Student: A tyrosine on one of the target's strands has several binder side chains gathered around it. The target is a predicted pPIWI-associating nuclease group 2 domain-containing protein from the Rhizobium/Agrobacterium group, possibly just one domain of it.

Its sequence is: MNSSANRVTPDIFELNKFENPERKAEVIKAVGQYDFASDPNWSELDGLSERTEFDGLEAVPEGTFESGDGKFQVVATVYVKLNYGDGADSLSSSESFPAYVNGHFDQETVKIDSVDVDTSSFFE

The 92-residue starting minibinder is: NREALFRVIRIVLRLLARIKKEGATEEEFERRYEEILEQVEEFLENVERQDDSDETASQMIKIVVNILDRFKRKNRIRFDFHRFRRRRRRSQ

Structure prediction before any mutation:
Amino acid sequence: MNSSANRVTPDIFELNKFENPERKAEVIKAVGQYDFASDPNWSELDGLSERTEFDGLEAVPEGTFESGDGKFQVVATVYVKLNYGDGADSLSSSESFPAYVNGHFDQETVKIDSVDVDTSSFFE
Amino acid sequence: NREALFRVIRIVLRLLARIKKEGATEEEFERRYEEILEQVEEFLENVERQDDSDETASQMIKIVVNILDRFKRKNRIRFDFHRFRRRRRRSQ
């Protein structure tokens, strides 16, 4: 996604809503099952605390798009728990950030190719 | 209070993110370290007027030290902040 929040139009690439509800549901499910804690970009979240816990990745249903060549893009939210300190002095915060999932269908199998996270709100 | 603790943590992490963007060198870390100390010192001064000031101050120092230690290890920085200059007198 290269646009601002008001630019969800396909002027950068051709985006279409999913026409097949089963394929859309499969993509949403695959996003929800993705182990982002193992993703190379996990380091962006892991760097926000002494111990960052992955709490989930969830597709935004209205932010799910496909191209005509079997590729898809999904706007998602990543949920984490940020932990600082130990024991009685510990401090924790539940946070969420926008994430952007790119993938494709390999025949009928959903493949996730990349997940990018936007942590800019943490520093505001 | 928790909001003040989180505010300082975010500032420290922002300064460290800037160091990382600039190459995570020893010189850049040393330059920015004084800014980090200033933020922690301001927090400690504000906390002195609250209940549990010693406990809150200890919590902040421990968290900041842990964050800095982790950053140094990840970026192979050898700067020994145990040798950092003592804080200026309380009249600042």
């Amino acid at each position: 996604m290269n646009s601002s929040a008001n630019r969800v139009t396909p002027d950068i690439f051709e985006l279409n809503k999913f026409e097949n509800p089963e394929r859309k549901a499969e993509v949403i499910k695959a996003v929800g099952q993705y182990d982002f804690a193992s993703d190379p970009n996990w380091s962006e979240l892991d760097g926000l605390s002494e111990r960052t816990e992955f709490d989930g990745l969830e597709a935004v249903p209205e932010g799910t798009f496909e191209s005509g060549d079997g590729k898809f893009q999904v706007v998602a939210t990543v949920y984490v728990k940020l932990n600082y300190g130990d024991g009685a002095d510990s401090l924790s915060s539940s946070e969420s950030f926008p994430a952007y999932v790119n993938g494709h269908f390999d025949q009928e199998t959903v493949k996730i190719d990349s997940v990018d996270v936007d942590t800019s709100s943490f520093f505001e | 209070n928790r909001e003040a603790l989180f505010r300082v943590i975010r500032i420290v992490l922002r300064l460290l993110a800037r160091i990382k963007k600039e190459g995570a060198t020893e010189e850049e870390f040393e330059r920015r370290y004084e800014e980090i100390l200033e933020q922690v010192e301001e927090f400690l001064e504000n906390v002195e007027r609250q209940d549990d000031s010693d406990e809150t101050a200890s919590q902040m120092i421990k968290i900041v030290v842990n964050i800095l230690d982790r950053f140094k290890r990840k970026n192979r920085i050898r700067f020994d902040f145990h040798r950092f200059r003592r804080r200026r007198r309380r009249s600042q």

How do they meet?

Tutor: Every structure and outcome here is computed, with nothing measured at the bench. That tyrosine is Y84, touched by the binder's F6 and I9 from helix 1 and I63 and I67 from helix 3. Helix 1 also covers the target's L48, L91, F122 and F123, while helix 3 brings polar side chains to its acidic D46, E50 and D89.

Student: The first step changes the binder's L to V at position 13, Y to N at 33 and S to K at 58. Is that enhancing, neutral or detrimental?

Tutor: Strongly detrimental, by prediction. L13 sits against the target's L48 and F122, whereas Y33 and S58 have no lasting contact. The variant cannot be placed reliably on the target, and no single mutation can be blamed yet.

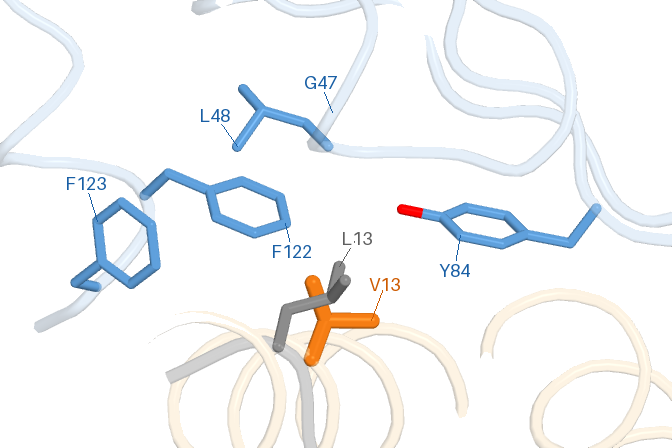
L to V at position 13 near target L48, F122 and F123, with the old side chain gray, the new one orange and target residues blue. Only one of the repeated predictions is pictured each time, with dashes for its possible hydrogen bonds; a bond that most other predictions lack is treated as absent in the text.

Student: Next come A to R at position 17, E to A at 34 and I to R at 77. A weaker or stronger partner?

Tutor: Weaker, the prediction says. On helix 1, R17 reaches the target where alanine does not, hydrogen bonding to T119 and lying against F123, and the binder's I63 picks up G85. Positions 34 and 77 stay clear of the target, so the contacts don't explain the decline.

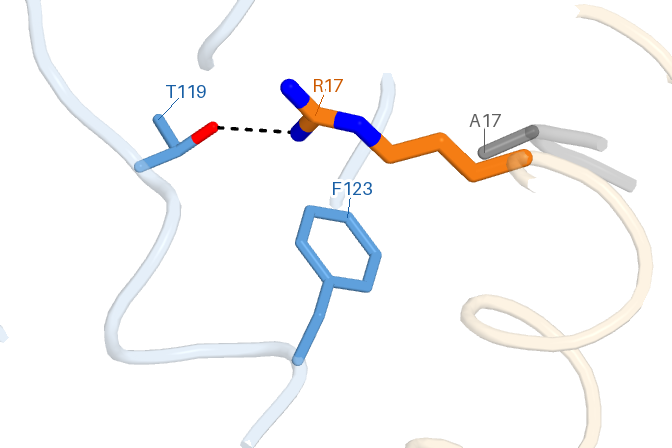
A to R at position 17, with target T119 and F123.

Student: Is I to M at position 63 likely to strengthen binding?

Tutor: No, it probably weakens it greatly. I63 rests on the target's Y84, and with methionine no dependable binding mode emerges. Both are hydrophobic, so I infer that the compact, branched shape of isoleucine matters.

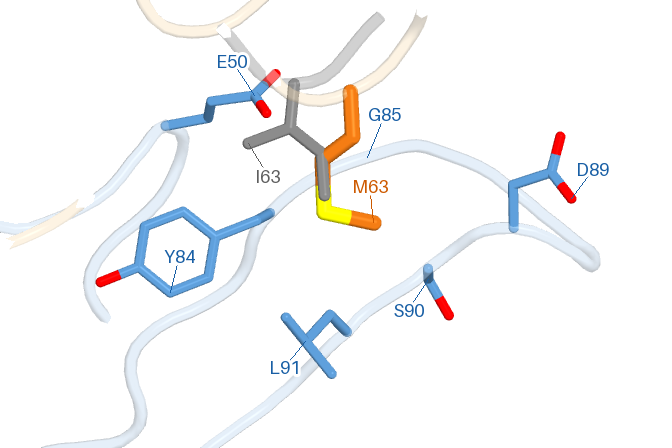
I to M at position 63, overlaid on the earlier pose beside target Y84, G85 and L91.

Student: What do R to N at position 2, F to N at 6 and K to E at 74 do to the grip?

Tutor: They are expected to loosen it severely, leaving the binder's placement uncertain. R2 touches the target's L91 and bonds to the S92 backbone, F6 covers Y84, L91 and S93, and K74 forms a salt bridge with D46. Losing an aromatic ring and putting acid near acid could both hurt, but their shares are unknown.

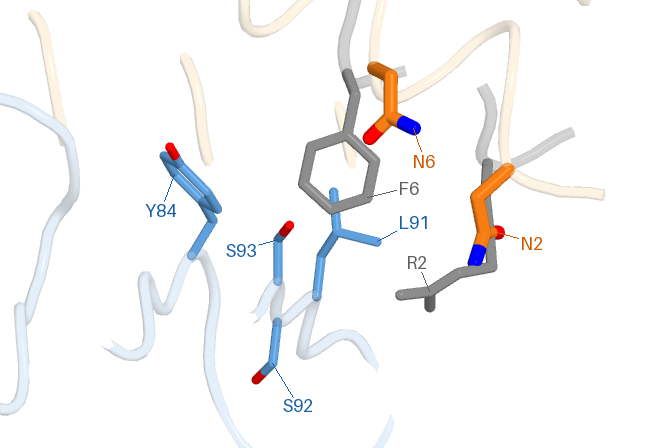
R to N at position 2 and F to N at 6, overlaid on the earlier pose with target Y84, L91, S92 and S93.

Student: How would you classify F to T at position 6, I to M at 9 and R to F at 10?

Tutor: As very detrimental in the model. F6 and I9 share the target's Y84, and R10 lies along F122. With that whole stretch of helix 1 reshaped, no convincing complex appears, and the mutations can't be judged separately.

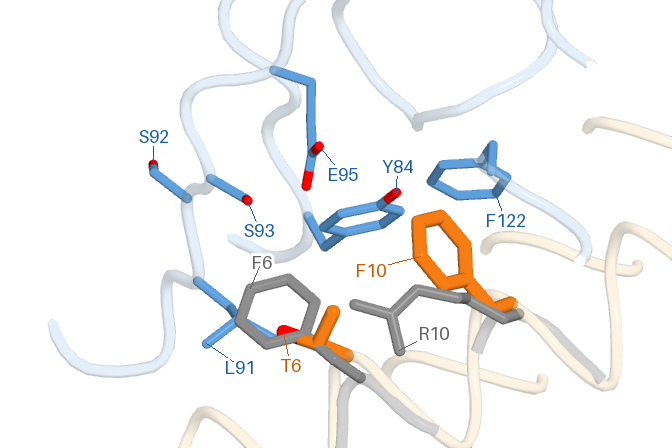
F to T at position 6 and R to F at 10, overlaid on the earlier pose with target Y84, L91 and F122.

Student: Does L to V at position 13, alone, make a weaker or stronger partner?

Tutor: A much weaker one is predicted, again without a reliable placement. This mutation is therefore enough to reproduce the first step's result. In the starting design, the shorter valine may fall short of the target's L48 and F122.

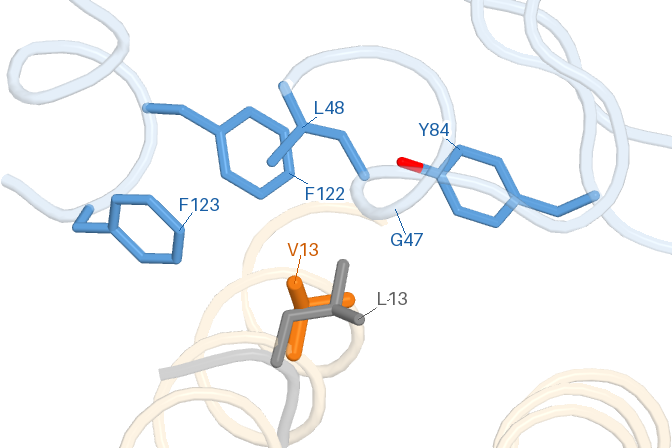
L to V at position 13, with target L48, Y84, F122 and F123.

Student: Is A to R at position 17 likely to help by itself?

Tutor: Yes, binding is predicted to improve, making this the best design so far. Arginine's long side chain settles against the target's F123, apparently extending the interface along helix 1. The second step's decline thus points to the mutations at 34 or 77, or to the combination.

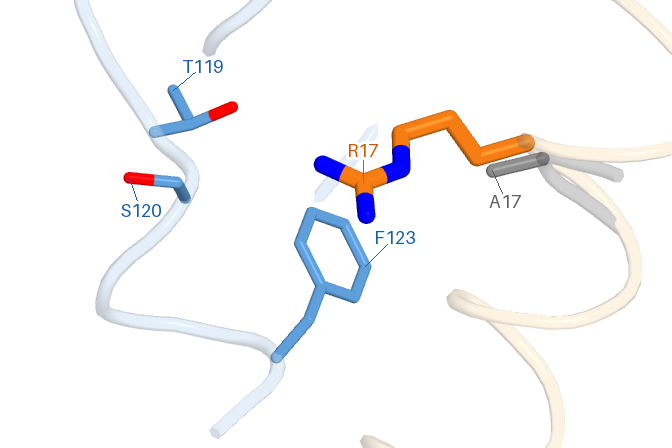
A to R at position 17, with target T119, S120 and F123.

Student: Keeping R17, does R to K at position 70 tighten or loosen the grip?

Tutor: It tightens the modelled grip, so it is carried forward. Lysine retains arginine's salt bridge to the target's D46 and its hydrogen bonds to the D46 and S49 backbone. It also bonds to the E50 backbone and leans on that residue. Its compact charged tip may fit better among these carbonyls.

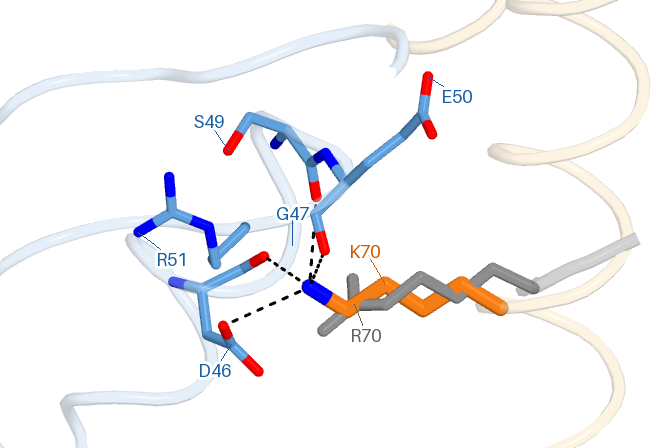
R to K at position 70, with target D46, S49 and E50.

Student: With R17 and K70 in place, is L to N at position 13 enhancing, neutral or detrimental?

Tutor: Heavily detrimental, as computed, and the binder has no well-defined position on the target. Asparagine offers a polar amide where leucine meets L48 and F122, and those greasy side chains presumably cannot satisfy it.

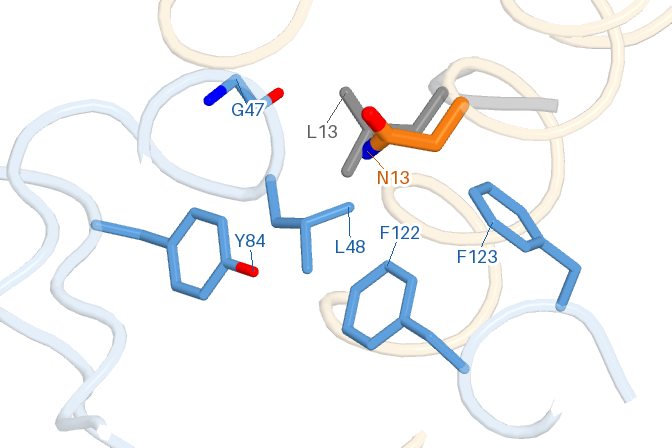
L to N at position 13, with target L48, F122 and F123.

Student: Now take L to V at position 13, K to N at 62 and I to L at 67. Weaker or stronger?

Tutor: Stronger, the model suggests, and all three join the best design so far. V13 keeps the target's L48 and F122 and adds F123. On helix 3, position 67 trades Y84 for S49 and E50, while position 62 goes from grazing D89 to grazing G85. The binder's I9 gains F122, R10 gains F123 and R17 bonds to the E44 backbone, though R14 loses its bond to the F123 backbone.

Valine's effect evidently depends on its surroundings, which now include R17 and K70 too. The helices may sit slightly differently, but no one mutation can take the credit.

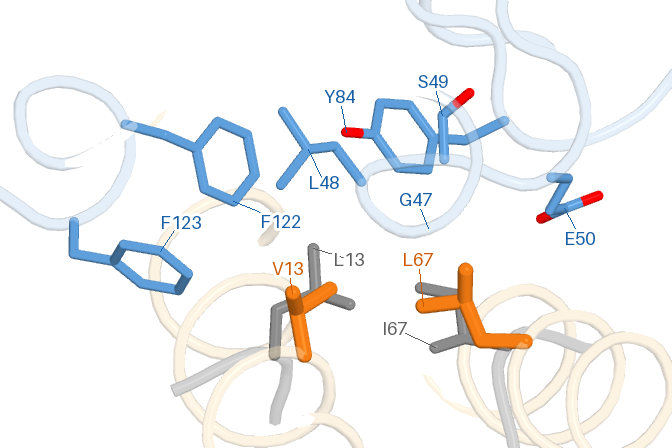
L to V at position 13 and I to L at 67, with target L48, S49, E50, Y84, F122 and F123.

Student: From there, are R to K at position 14, L to F at 16 and S to K at 58 likely to strengthen binding?

Tutor: No, they probably weaken it considerably. K14 touches the target's F123 as arginine does, and positions 16 and 58 have no persistent contact before or after. The losses lie elsewhere: the binder's I9 leaves F122, and its K20 gives up a hydrogen bond to S43.

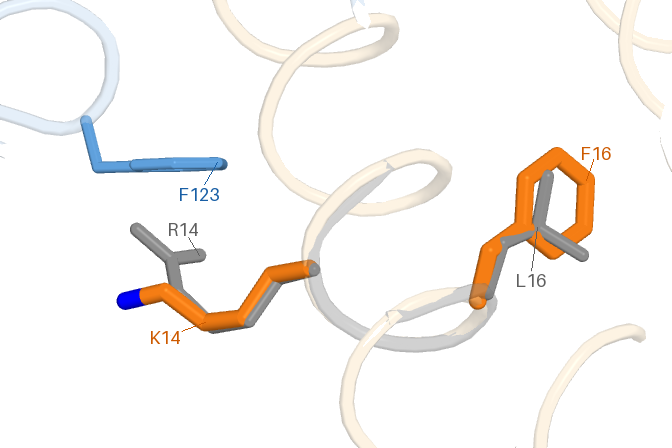
R to K at position 14 and L to F at 16, with target F123.

Student: Does N to G at position 66 change the grip?

Tutor: The predicted grip is essentially unchanged, so N66 stays. Asparagine hydrogen bonds to the target's E50, which glycine only brushes, and the binder's L67 now meets Y84. That hydrogen bond looks dispensable, or its loss is offset.

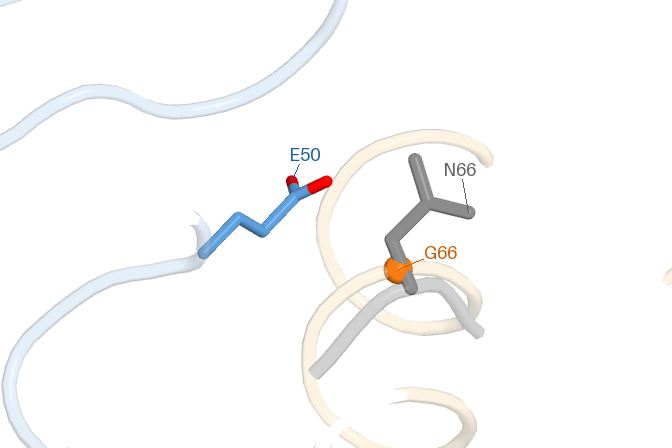
N to G at position 66, with target E50.

Student: How would you classify L to F at position 16 alone?

Tutor: Detrimental in the prediction, though less so than the trio containing it. Neither side chain stays in touch with the target, yet the binder's K20 loses S43. The larger ring might disturb the binder's own packing, but the contacts don't settle it.

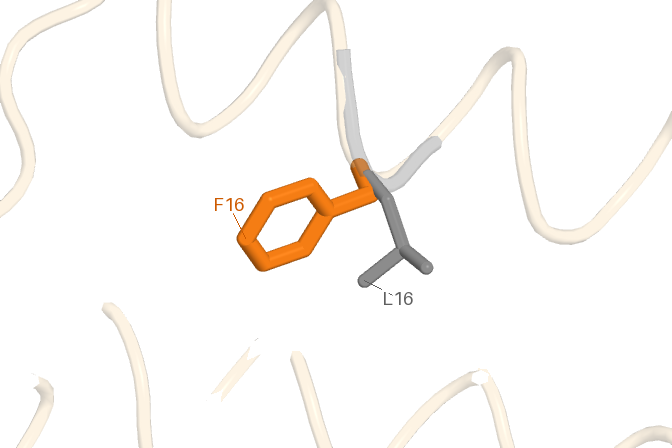
L to F at position 16, with no target residue near enough to show.

Student: Does I to M at position 9 give a weaker or stronger partner?

Tutor: Far weaker, the model indicates. Isoleucine spans the target's Y84 and F122, while methionine keeps only Y84. The binder's K20 also loses S43, and Q59 no longer rests against D89. As at position 63, a flexible chain seems a poor substitute for a branched one.

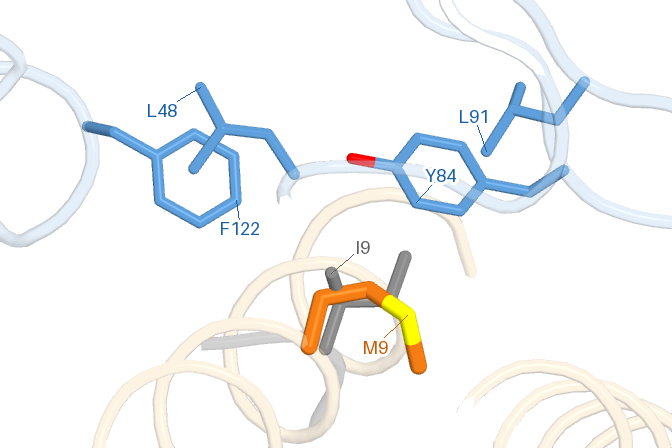
I to M at position 9, with target L48, Y84, L91 and F122.

Student: Is N to A at position 66 likely to strengthen binding?

Tutor: No, it is probably neutral and isn't kept. Alanine still touches the target's E50, without the hydrogen bond. The binder's K20 loses S43 here as well, so that loss alone is unlikely to explain the earlier declines.

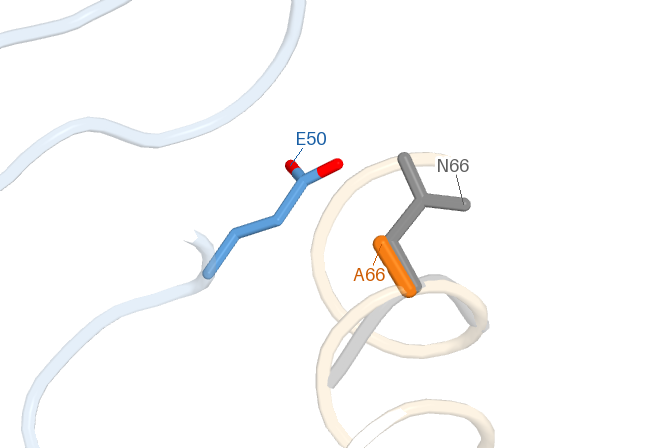
N to A at position 66, with target E50.

Student: Does Q to R at position 59 strengthen or weaken the grip?

Tutor: Neither, by prediction, so Q59 remains. Both side chains lie against the target's D89 and bond to its backbone. No salt bridge appears, which may be why the added charge brings nothing.

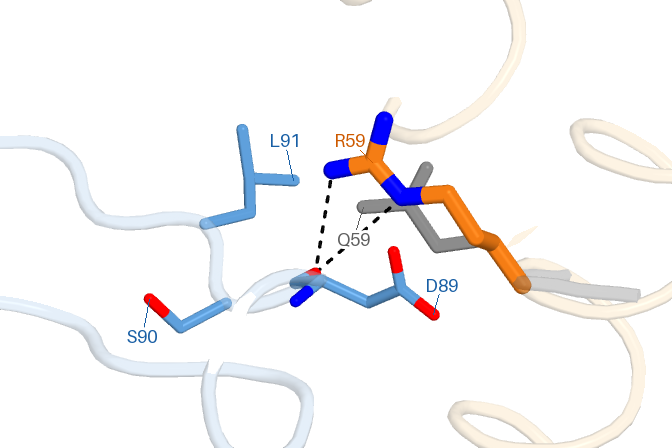
Q to R at position 59, with target D89, S90 and L91.

Student: Are R to K at position 14, S to K at 58 and N to G at 66 together enhancing, neutral or detrimental?

Tutor: Neutral, as modelled, and none is adopted. K14 keeps the target's F123, K58 stays clear, and G66 only skims E50. The binder's I63 gains L91 and L67 gains Y84, while K20 loses S43. Both lysines are tolerated here, which further implicates F16 in the earlier trio, although the combination may matter.

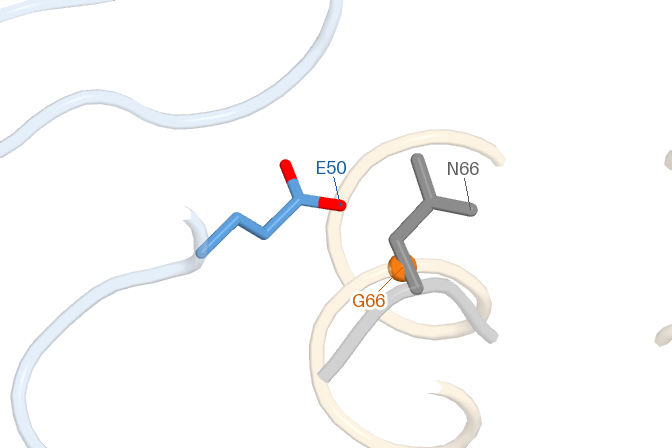
N to G at position 66, with target E50.

Student: Does K to N at position 74 make a weaker or stronger partner?

Tutor: Apparently neither, in the model. Asparagine gives up the salt bridge and hardly reaches the target's D46. Perhaps the binder's K70, which also pairs with D46, is sufficient.

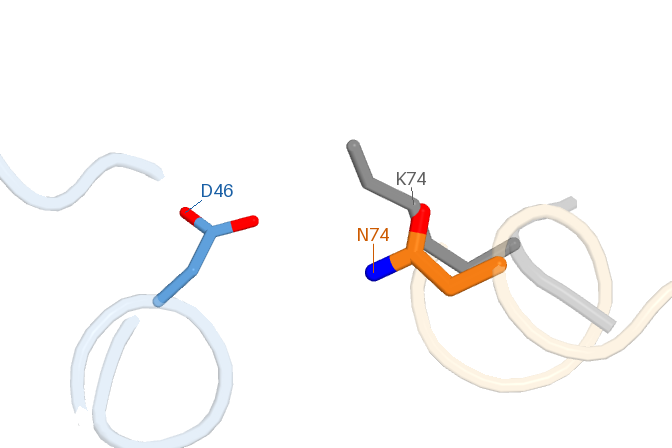
K to N at position 74, with target D46.

Student: Which design comes out best overall?

Tutor: The one from the tenth step, carrying V13, R17, N62, L67 and K70. It is predicted to bind far better than the start, with a confidently modelled interface in which R17 also forms a salt bridge with the target's E44.

Its sequence is: NREALFRVIRIVVRLLRRIKKEGATEEEFERRYEEILEQVEEFLENVERQDDSDETASQMINIVVNLLDKFKRKNRIRFDFHRFRRRRRRSQ

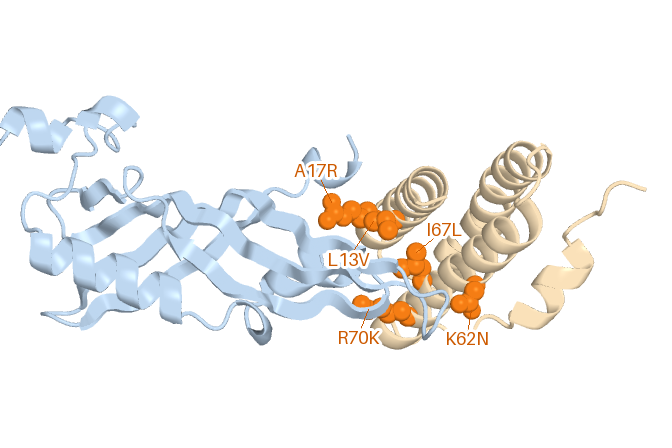
The final complex, with the target pale blue, the binder pale orange and side chains that differ from the start as orange spheres.

Student: So what does this target want from a binder?

Tutor: The predictions favor closely fitted hydrophobic side chains over the target's Y84, L48, F122 and F123. That means isoleucine at binder positions 9 and 63, and a nonpolar residue at 13, with valine succeeding only alongside the other retained mutations, L67 among them. F6 over Y84 and L91 looks worth keeping, though it is never changed alone.

Around that core, they favor arginine at 17, reaching F123 and E44, and lysine at 70, meeting D46 and the nearby backbone. Positions 59, 66 and 74 tolerate the replacements tried alone. They disfavor methionine at 9 or 63, asparagine at 13, and phenylalanine at 16, even though that position has no lasting contact with the target.